# Side-chain edits in a minibinder against a Chromatiaceae primase-helicase zinc-binding domain-containing protein

A helical surface that mixes leucine, isoleucine and valine with arginine and glutamate poses a double problem: a partner must cover the nonpolar groups without stranding the charged ones away from water. The target here, a primase-helicase zinc-binding domain-containing protein from Chromatiaceae, presented such a site to a 64-residue minibinder. All structures and binding effects below were computed, and none was measured.

Target sequence: MTAPSFAKVKAAARGRWPDMLPSLGIPAETLTDRHHACPGCGGKDRFRFDDKNGDGTWICGGGGERIAGDGFALLGHCLGMTPSEALAAVAKYLGVTGDDTPQARQEARRHARAADRAEIEDALLHELRVLVSVIENRVTSRTLARDAKFRAARPDWRPFPDDEWERERLAARRIGNGLEALYDGRR

Starting binder: SSEKMKEIAKEAKEAQKNGKLNADVVLDLIKKVKEIDDSDDKIEKLLLIKRILQAYIYYIYYLN

Computed backbone of the complex, before any changes:
Amino acid sequence: MTAPSFAKVKAAARGRWPDMLPSLGIPAETLTDRHHACPGCGGKDRFRFDDKNGDGTWICGGGGERIAGDGFALLGHCLGMTPSEALAAVAKYLGVTGDDTPQARQEARRHARAADRAEIEDALLHELRVLVSVIENRVTSRTLARDAKFRAARPDWRPFPDDEWERERLAARRIGNGLEALYDGRR
Amino acid sequence: SSEKMKEIAKEAKEAQKNGKLNADVVLDLIKKVKEIDDSDDKIEKLLLIKRILQAYIYYIYYLN
Repeated sequence: MTAPSFAKVKAAARGRWPDMLPSLGIPAETLTDRHHACPGCGGKDRFRFDDKNGDGTWICGGGGERIAGDGFALLGHCLGMTPSEALAAVAKYLGVTGDDTPQARQEARRHARAADRAEIEDALLHELRVLVSVIENRVTSRTLARDAKFRAARPDWRPFPDDEWERERLAARRIGNGLEALYDGRR
Repeated sequence: SSEKMKEIAKEAKEAQKNGKLNADVVLDLIKKVKEIDDSDDKIEKLLLIKRILQAYIYYIYYLN
């Protein structure tokens, strides 16, 4: 039995997420169109499952950042499944089998690898946004640099001159804007 | 494309060694990485940008 294509599994899964997700390990009580503690990362009222278009969609404010996805992504967020594992689990639950041809098997593997890569890309882009925020806050923390407690903790630290400080702050903002434009729409 | 990324990494390392890894240099390096047209190398491009930003953070905290 070969793994079916993502397209075939996704089509078969439409409308089935509220029944399927509990069978795969997501608490059924969290799958209402109301806010709950997130089954993956906890908290209070940060999670909402709205199942738009039957695609198992959800949103979570976990970790101080907002994340969202379809039912496949929910399996990743809550159960730690890779995209490949989520595809296989959903296919198994639905009884969906792939065409037993080399081309169909290769297509399924390529899609799973691309989804895995996209997840890594999103995580890296998030890390870059955090690093830019650190740079921008550091460059613009001149007021804190004049604080006696801060200066005492960092005796060798030296601020940029005022005109250079503003140039560095604007450059940091341009770096962040450039990264966002290059990888638009990715979290 | 791998060769271009190695050149950019070398340029960043040299700027860091010489104490010249300021924001303008960082912006130029990131622009060069973005101009590498190879979607299959996107993770590698993001990792290179991350290393450049980490080196810049070290510069502004310790060598400014």

In the starting model, the binder's third helix lay along the target helix bearing Leu124, Leu128, Leu131 and Ile135, while its second helix covered target Ile175. Each mutant was compared with its parent, the best design up to that point. All edits were to the binder, and residues numbered above 100 belong to the target.

## 1. Asp40 to Glu and Ile60 to Trp

Changing Asp40 to Glu and Ile60 to Trp lowered predicted affinity. In the parent, Asp40 only grazed target Arg117, whereas Ile60 rested against Ile135, Arg138 and Phe160. The mutant could not be placed reliably on the target. The bulky indole may have crowded its neighbours, but the edits were not tested separately, and neither was kept.

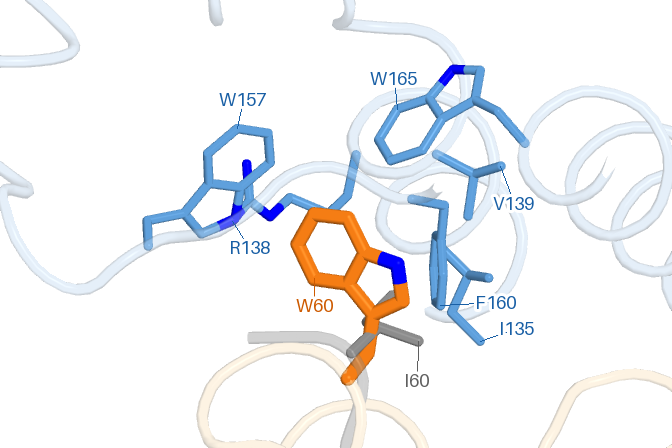
Ile60 to Trp is overlaid on the parent's pose, with the old side chain gray, the new one orange, and target residues including Ile135, Arg138 and Phe160 blue. Dashes in these pictures mark polar contacts in a single prediction; only those that persist from model to model count as bonds in the text.

## 2. Leu53 to Ser

The modelled interaction got weaker with Leu53 to Ser, and the parent stood. Leu53, midway along the third helix, had contacted target Leu131, but no dependable arrangement emerged for the mutant. A short hydroxyl side chain probably covered this nonpolar patch poorly.

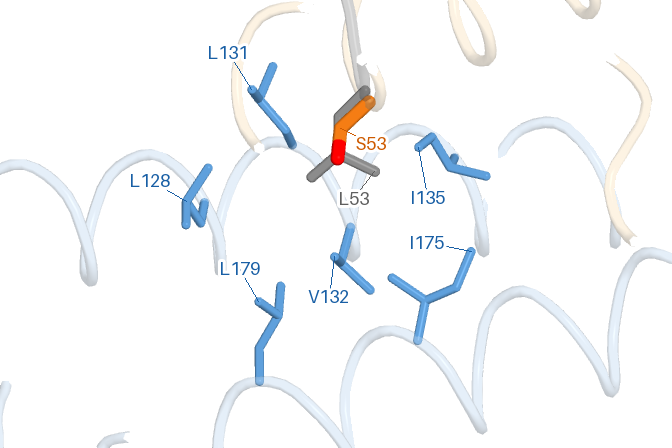
Leu53 to Ser is overlaid on the parent's pose near target Leu128, Leu131 and Val132.

## 3. Leu53 to Ala

Predicted affinity also fell with Leu53 to Ala, which was discarded. The mutant's position was uncertain, leaving the fate of the Leu131 contact unknown. Because alanine has no hydroxyl, the two edits at this position together suggested that lost nonpolar bulk mattered, apart from any added polarity.

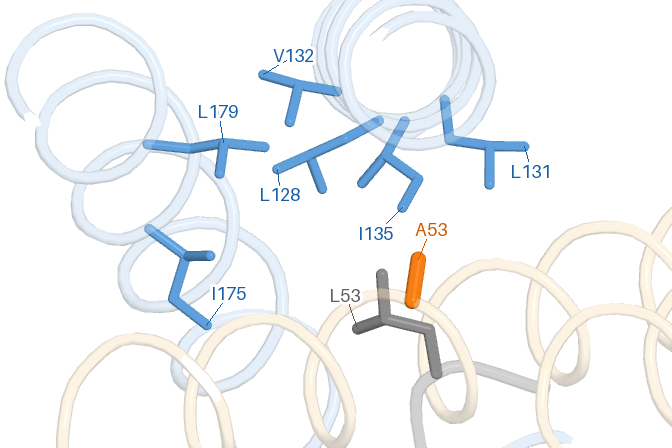
Leu53 to Ala is shown among target Leu131, Val132 and Ile135.

## 4. Val26 to Trp and Ile30 to Asn

Together, Val26 to Trp and Ile30 to Asn weakened the modelled interaction and were dropped. Both original residues reached from the second helix to target Ile175, and the mutant gave no trustworthy complex. Excess bulk at one position or a polar amide at the other could have spoiled that shared packing.

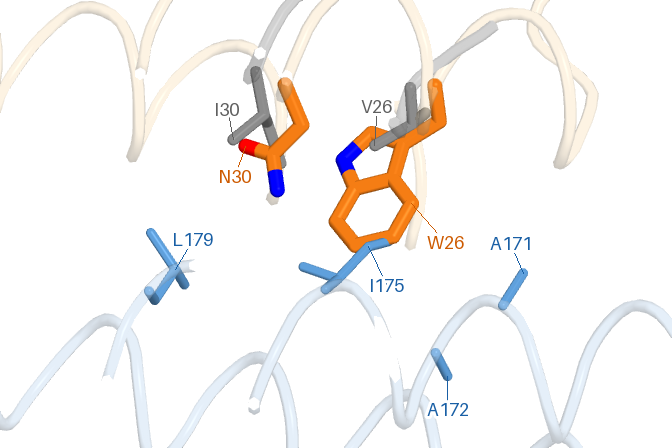
Val26 to Trp and Ile30 to Asn are superimposed on the parent's pose beside target Ala171, Ile175 and Leu179.

## 5. Ile30 to Arg and Leu53 to Trp

The mutant combining Ile30 to Arg with Leu53 to Trp had lower predicted affinity and was set aside. Ile30 had touched target Ile175, and Leu53 had touched Leu131; the new contacts could not be assigned. Burying a charge is costly, as is forcing a large ring between helices, and either might have been responsible.

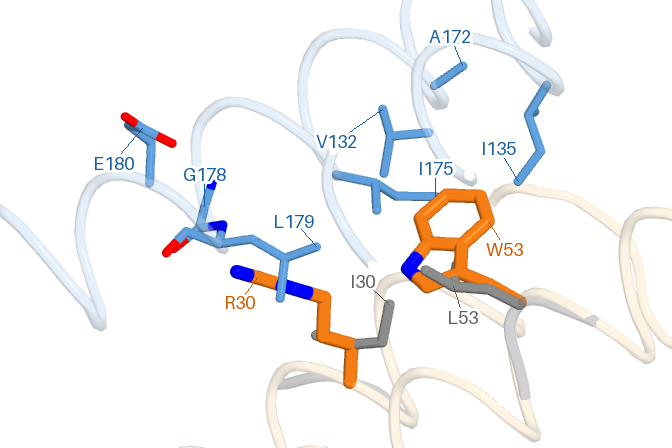
Ile30 to Arg and Leu53 to Trp are laid onto the parent's pose with target Val132, Ile135, Ile175 and Leu179.

## 6. Ile43 to Gln

With Ile43 to Gln, predicted affinity fell, so isoleucine stayed. Near the start of the third helix, it had nestled against target Arg117, Ile120 and Glu121. The mutant's binding mode remained unresolved. Arginine and glutamate have hydrocarbon stems beneath their charges, and glutamine may have fitted these less well than isoleucine did.

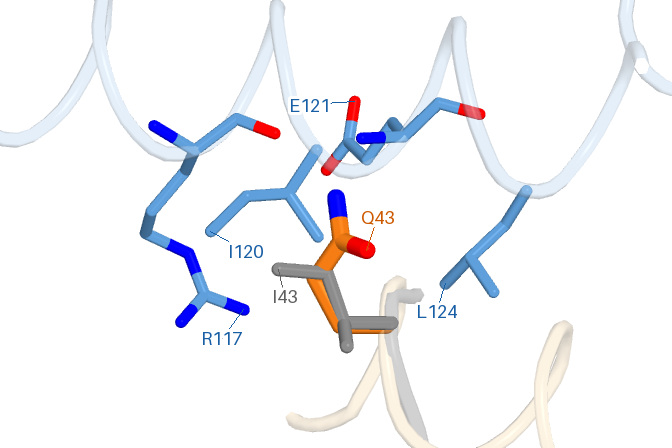
Ile43 to Gln is overlaid on the parent's pose beside target Arg117, Ile120, Glu121 and Leu124.

## 7. Ala23 to Arg and Ile49 to Met

Pairing Ala23 to Arg with Ile49 to Met made the modelled interaction weaker, and the parent was retained. Ala23 had lain at the fringe of target Glu168 and Ala171, while Ile49 met Leu128 and Leu179. Without a reliable model of the mutant, the loss could not be traced to either the long arginine or the flexible methionine.

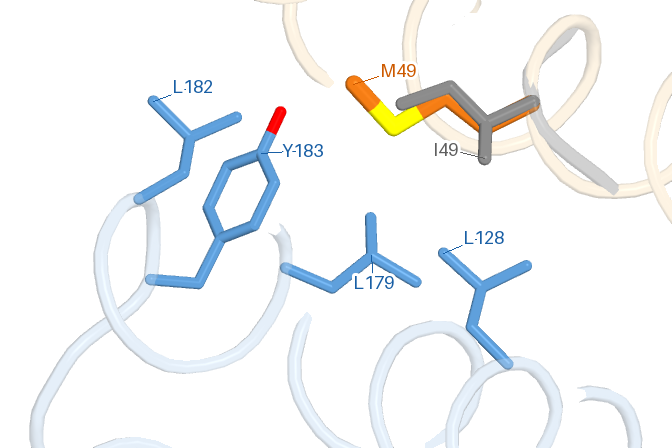
Ile49 to Met is superimposed on the parent's pose near target Leu128, Leu179 and Leu182.

## 8. Lys42 to Arg and Tyr61 to Phe

Predicted affinity rose with Lys42 to Arg and Tyr61 to Phe, and this mutant became the parent. Arg42 preserved the lysine's contacts with target Glu121 and Tyr183, and in this model it avoided the close approach to positively charged Arg186. At the other end of the third helix, Phe61 still met target Arg138 and added Val134, although binder Ile60 lost contact with Phe160. Reduced repulsion or broader nonpolar packing could have explained the gain, but neither edit was isolated.

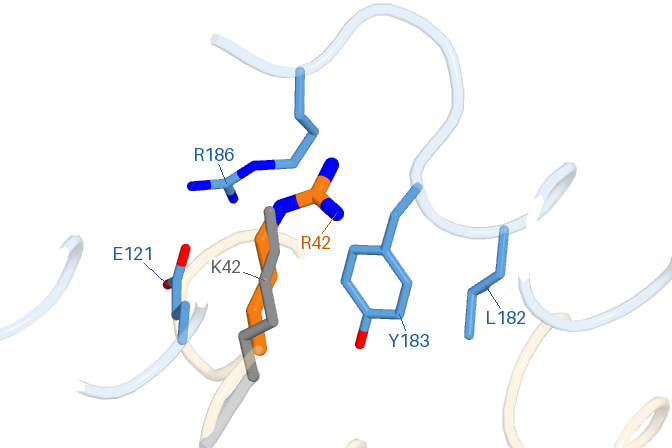
Lys42 to Arg is shown with target Glu121, Tyr183 and Arg186.

## 9. Ile60 to Leu

Ile60 to Leu strengthened the modelled interaction and was carried forward. Isoleucine had leaned on target Ile135 and Arg138. Leucine kept Ile135, reached Val139 and made a backbone hydrogen bond with Arg138, while binder Lys50 gained packing against target Glu127. Moving the branch one carbon outward apparently suited this surface without adding volume.

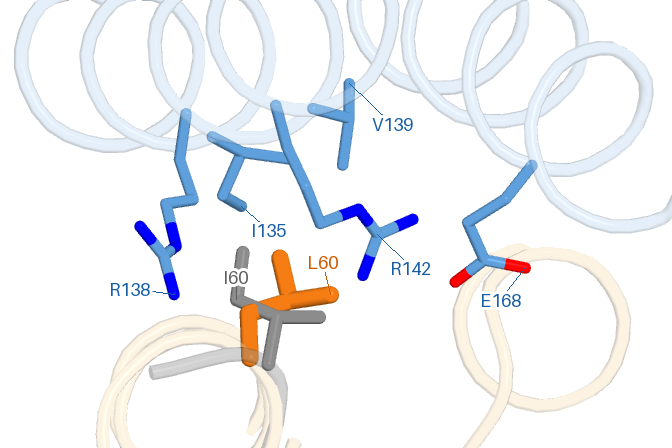
Ile60 to Leu appears beside target Ile135, Arg138 and Val139.

## 10. Ile43 to Leu

Predicted affinity fell sharply with Ile43 to Leu, which was not kept. Ile43 had fitted against target Arg117, Ile120 and Glu121, whereas the mutant could not be positioned with any certainty. Since both glutamine and nonpolar leucine fared worse here, the position seemed to depend on isoleucine's particular shape.

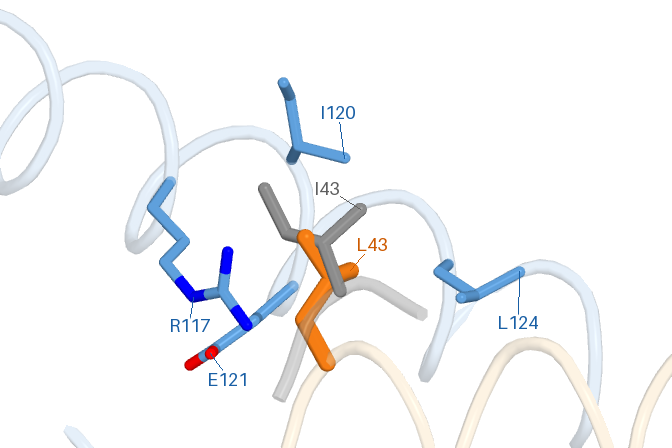
Ile43 to Leu is drawn with target Arg117, Ile120, Glu121 and Leu124.

## 11. Ser39 to Pro and Gln54 to Lys

The modelled interaction got stronger with Ser39 to Pro and Gln54 to Lys, and both passed into the new parent. Ser39 had made no consistent contact, but Pro39 lay against target Arg117. Lys54 settled onto target Leu131, which the parent's glutamine only brushed. Elsewhere, binder Leu21 gained contacts with Ala171, Ala172 and Ile175, while backbone hydrogen bonds from Asp40 to Arg117 and from Leu60 to Arg138 disappeared. Proline often suits the start of a helix, and lysine offers a long hydrocarbon stem, so either edit might have contributed.

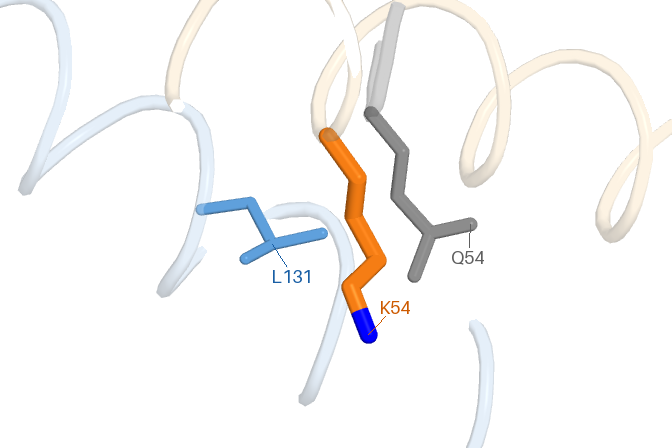
Gln54 to Lys is shown next to target Leu131.

## 12. Val33 to Trp and Asp40 to Trp

Introducing Val33 to Trp and Asp40 to Trp caused a large fall in predicted affinity, leaving the parent in place. Val33 had contacted target Leu182, and Asp40 had formed salt bridges with Arg113 and Arg117. No credible bound structure was obtained. Tryptophan could not have preserved those charge pairs, though crowding at position 33 was also a possible cause.

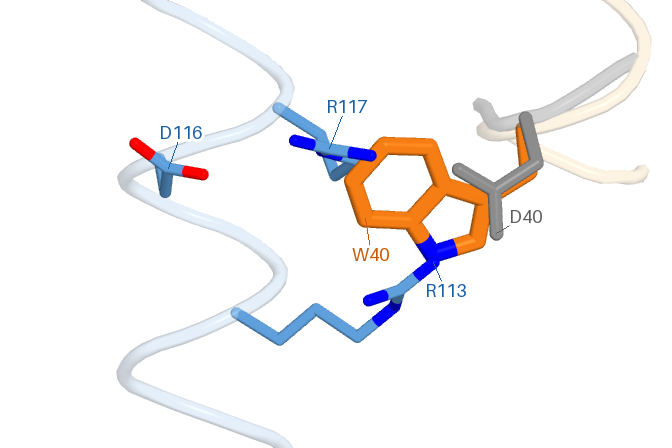
Asp40 to Trp is laid onto the parent's pose near target Arg113, Asp116 and Arg117.

## 13. Arg42 to Ile

Arg42 to Ile made the modelled interaction much weaker and was rejected. In this parent, Arg42 formed a salt bridge with target Glu121 despite lying near Arg186. Isoleucine touched Glu121, Tyr183 and Arg186 but offered no charge. The binder also shifted: Leu21 lost its contacts with target Ala171, Ala172 and Ile175, while Leu27 picked up Ala171 and Ile175. The salt bridge therefore appeared to outweigh the nearby repulsion, perhaps by helping to hold the binder in register.

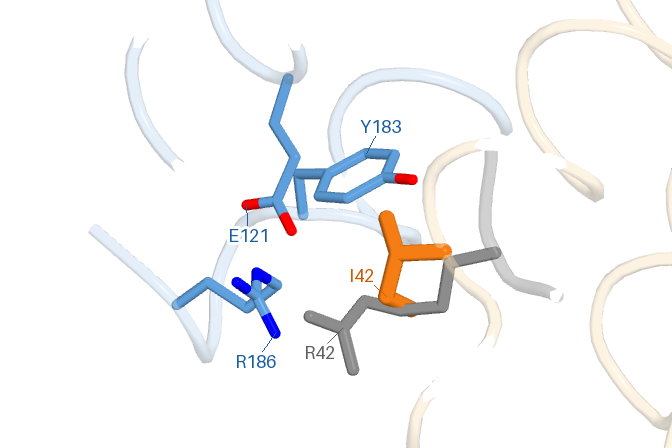
Arg42 to Ile appears with target Glu121, Tyr183 and Arg186.

## 14. Leu27 to Asn

Predicted affinity was essentially unchanged by Leu27 to Asn, and the parent was retained. Leucine on the second helix had rested on target Arg174, whereas asparagine only skimmed Arg174, Ile175 and Gly178. That packing probably contributed little.

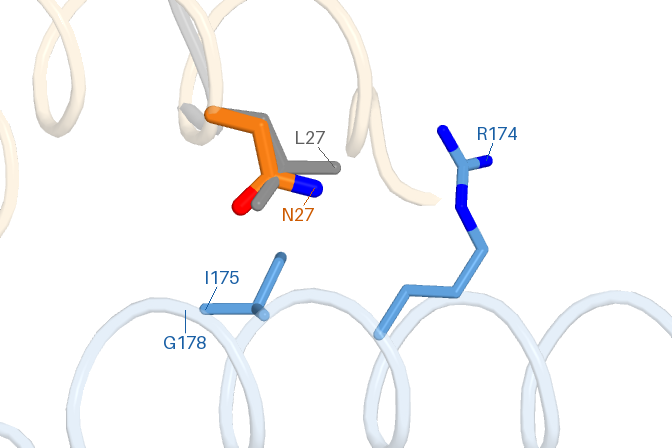
Leu27 to Asn is drawn beside target Arg174, Ile175 and Gly178.

## 15. Ala23 to Gln

Ala23 to Gln left the modelled interaction about as strong as before and was not adopted. Alanine had contacted target Ala171 and Ile175; glutamine kept Ala171 and hydrogen-bonded to Arg174. Binder Leu27 gained contact with Ile175, but binder Asp24 lost its salt bridge to Arg174. The gains and losses seemed to cancel.

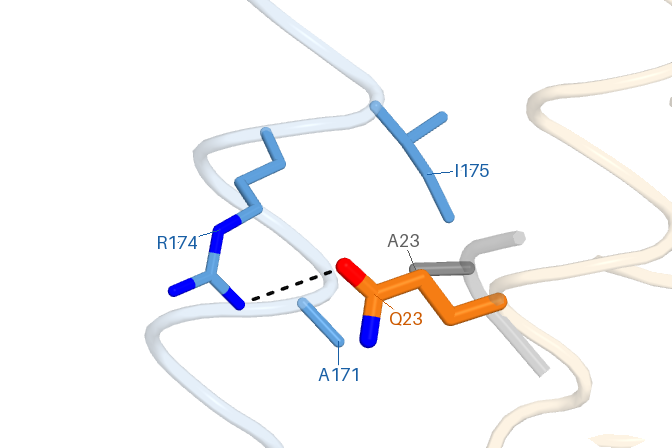
Ala23 to Gln is shown near target Ala171, Arg174 and Ile175, with the parent laid onto the mutant's pose.

## The resulting design and the target's preferences

Mutant 11 was the best design overall, carrying Ser39 to Pro, Lys42 to Arg, Gln54 to Lys, Ile60 to Leu and Tyr61 to Phe. Its predicted affinity was far higher than that of the starting binder, and its interface was modelled with confidence.

Final binder: SSEKMKEIAKEAKEAQKNGKLNADVVLDLIKKVKEIDDPDDRIEKLLLIKRILKAYIYYLFYLN

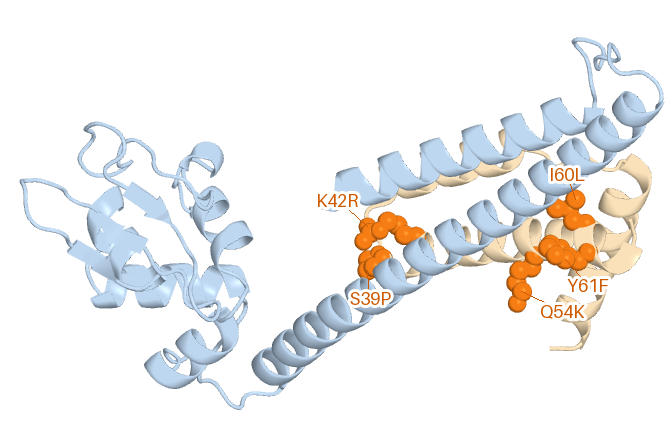
The final complex is shown with the target pale blue, the binder pale orange, and side chains that differ from the start as orange spheres.

The predictions favored a nonpolar stripe along the binder's third helix, formed by Ile43, Leu46, Leu47, Ile49, Leu53, Ile57, Leu60 and Phe61 and facing the target from Ile120 to Val139. Single edits supported isoleucine at 43, leucine over smaller residues at 53, and leucine over isoleucine at 60. Alongside, binder Leu21, Val26, Ile30 and Val33 covered the target from Ala171 to Leu182, although none was tested alone.

Around this core, the models favored complementary charges: an acid at 40 for target Arg113 and Arg117, a basic residue at 42 for Glu121, and lysine at 50 for Glu127. Of these, only position 42 was probed in isolation. Positions 23 and 27 each tolerated an amide without benefit. The predictions argued against shrinking Leu53, reshaping Ile43 or removing the charge at 42 and, less certainly because the edits came in pairs, against polar residues at 30 or tryptophan at the interface positions tried.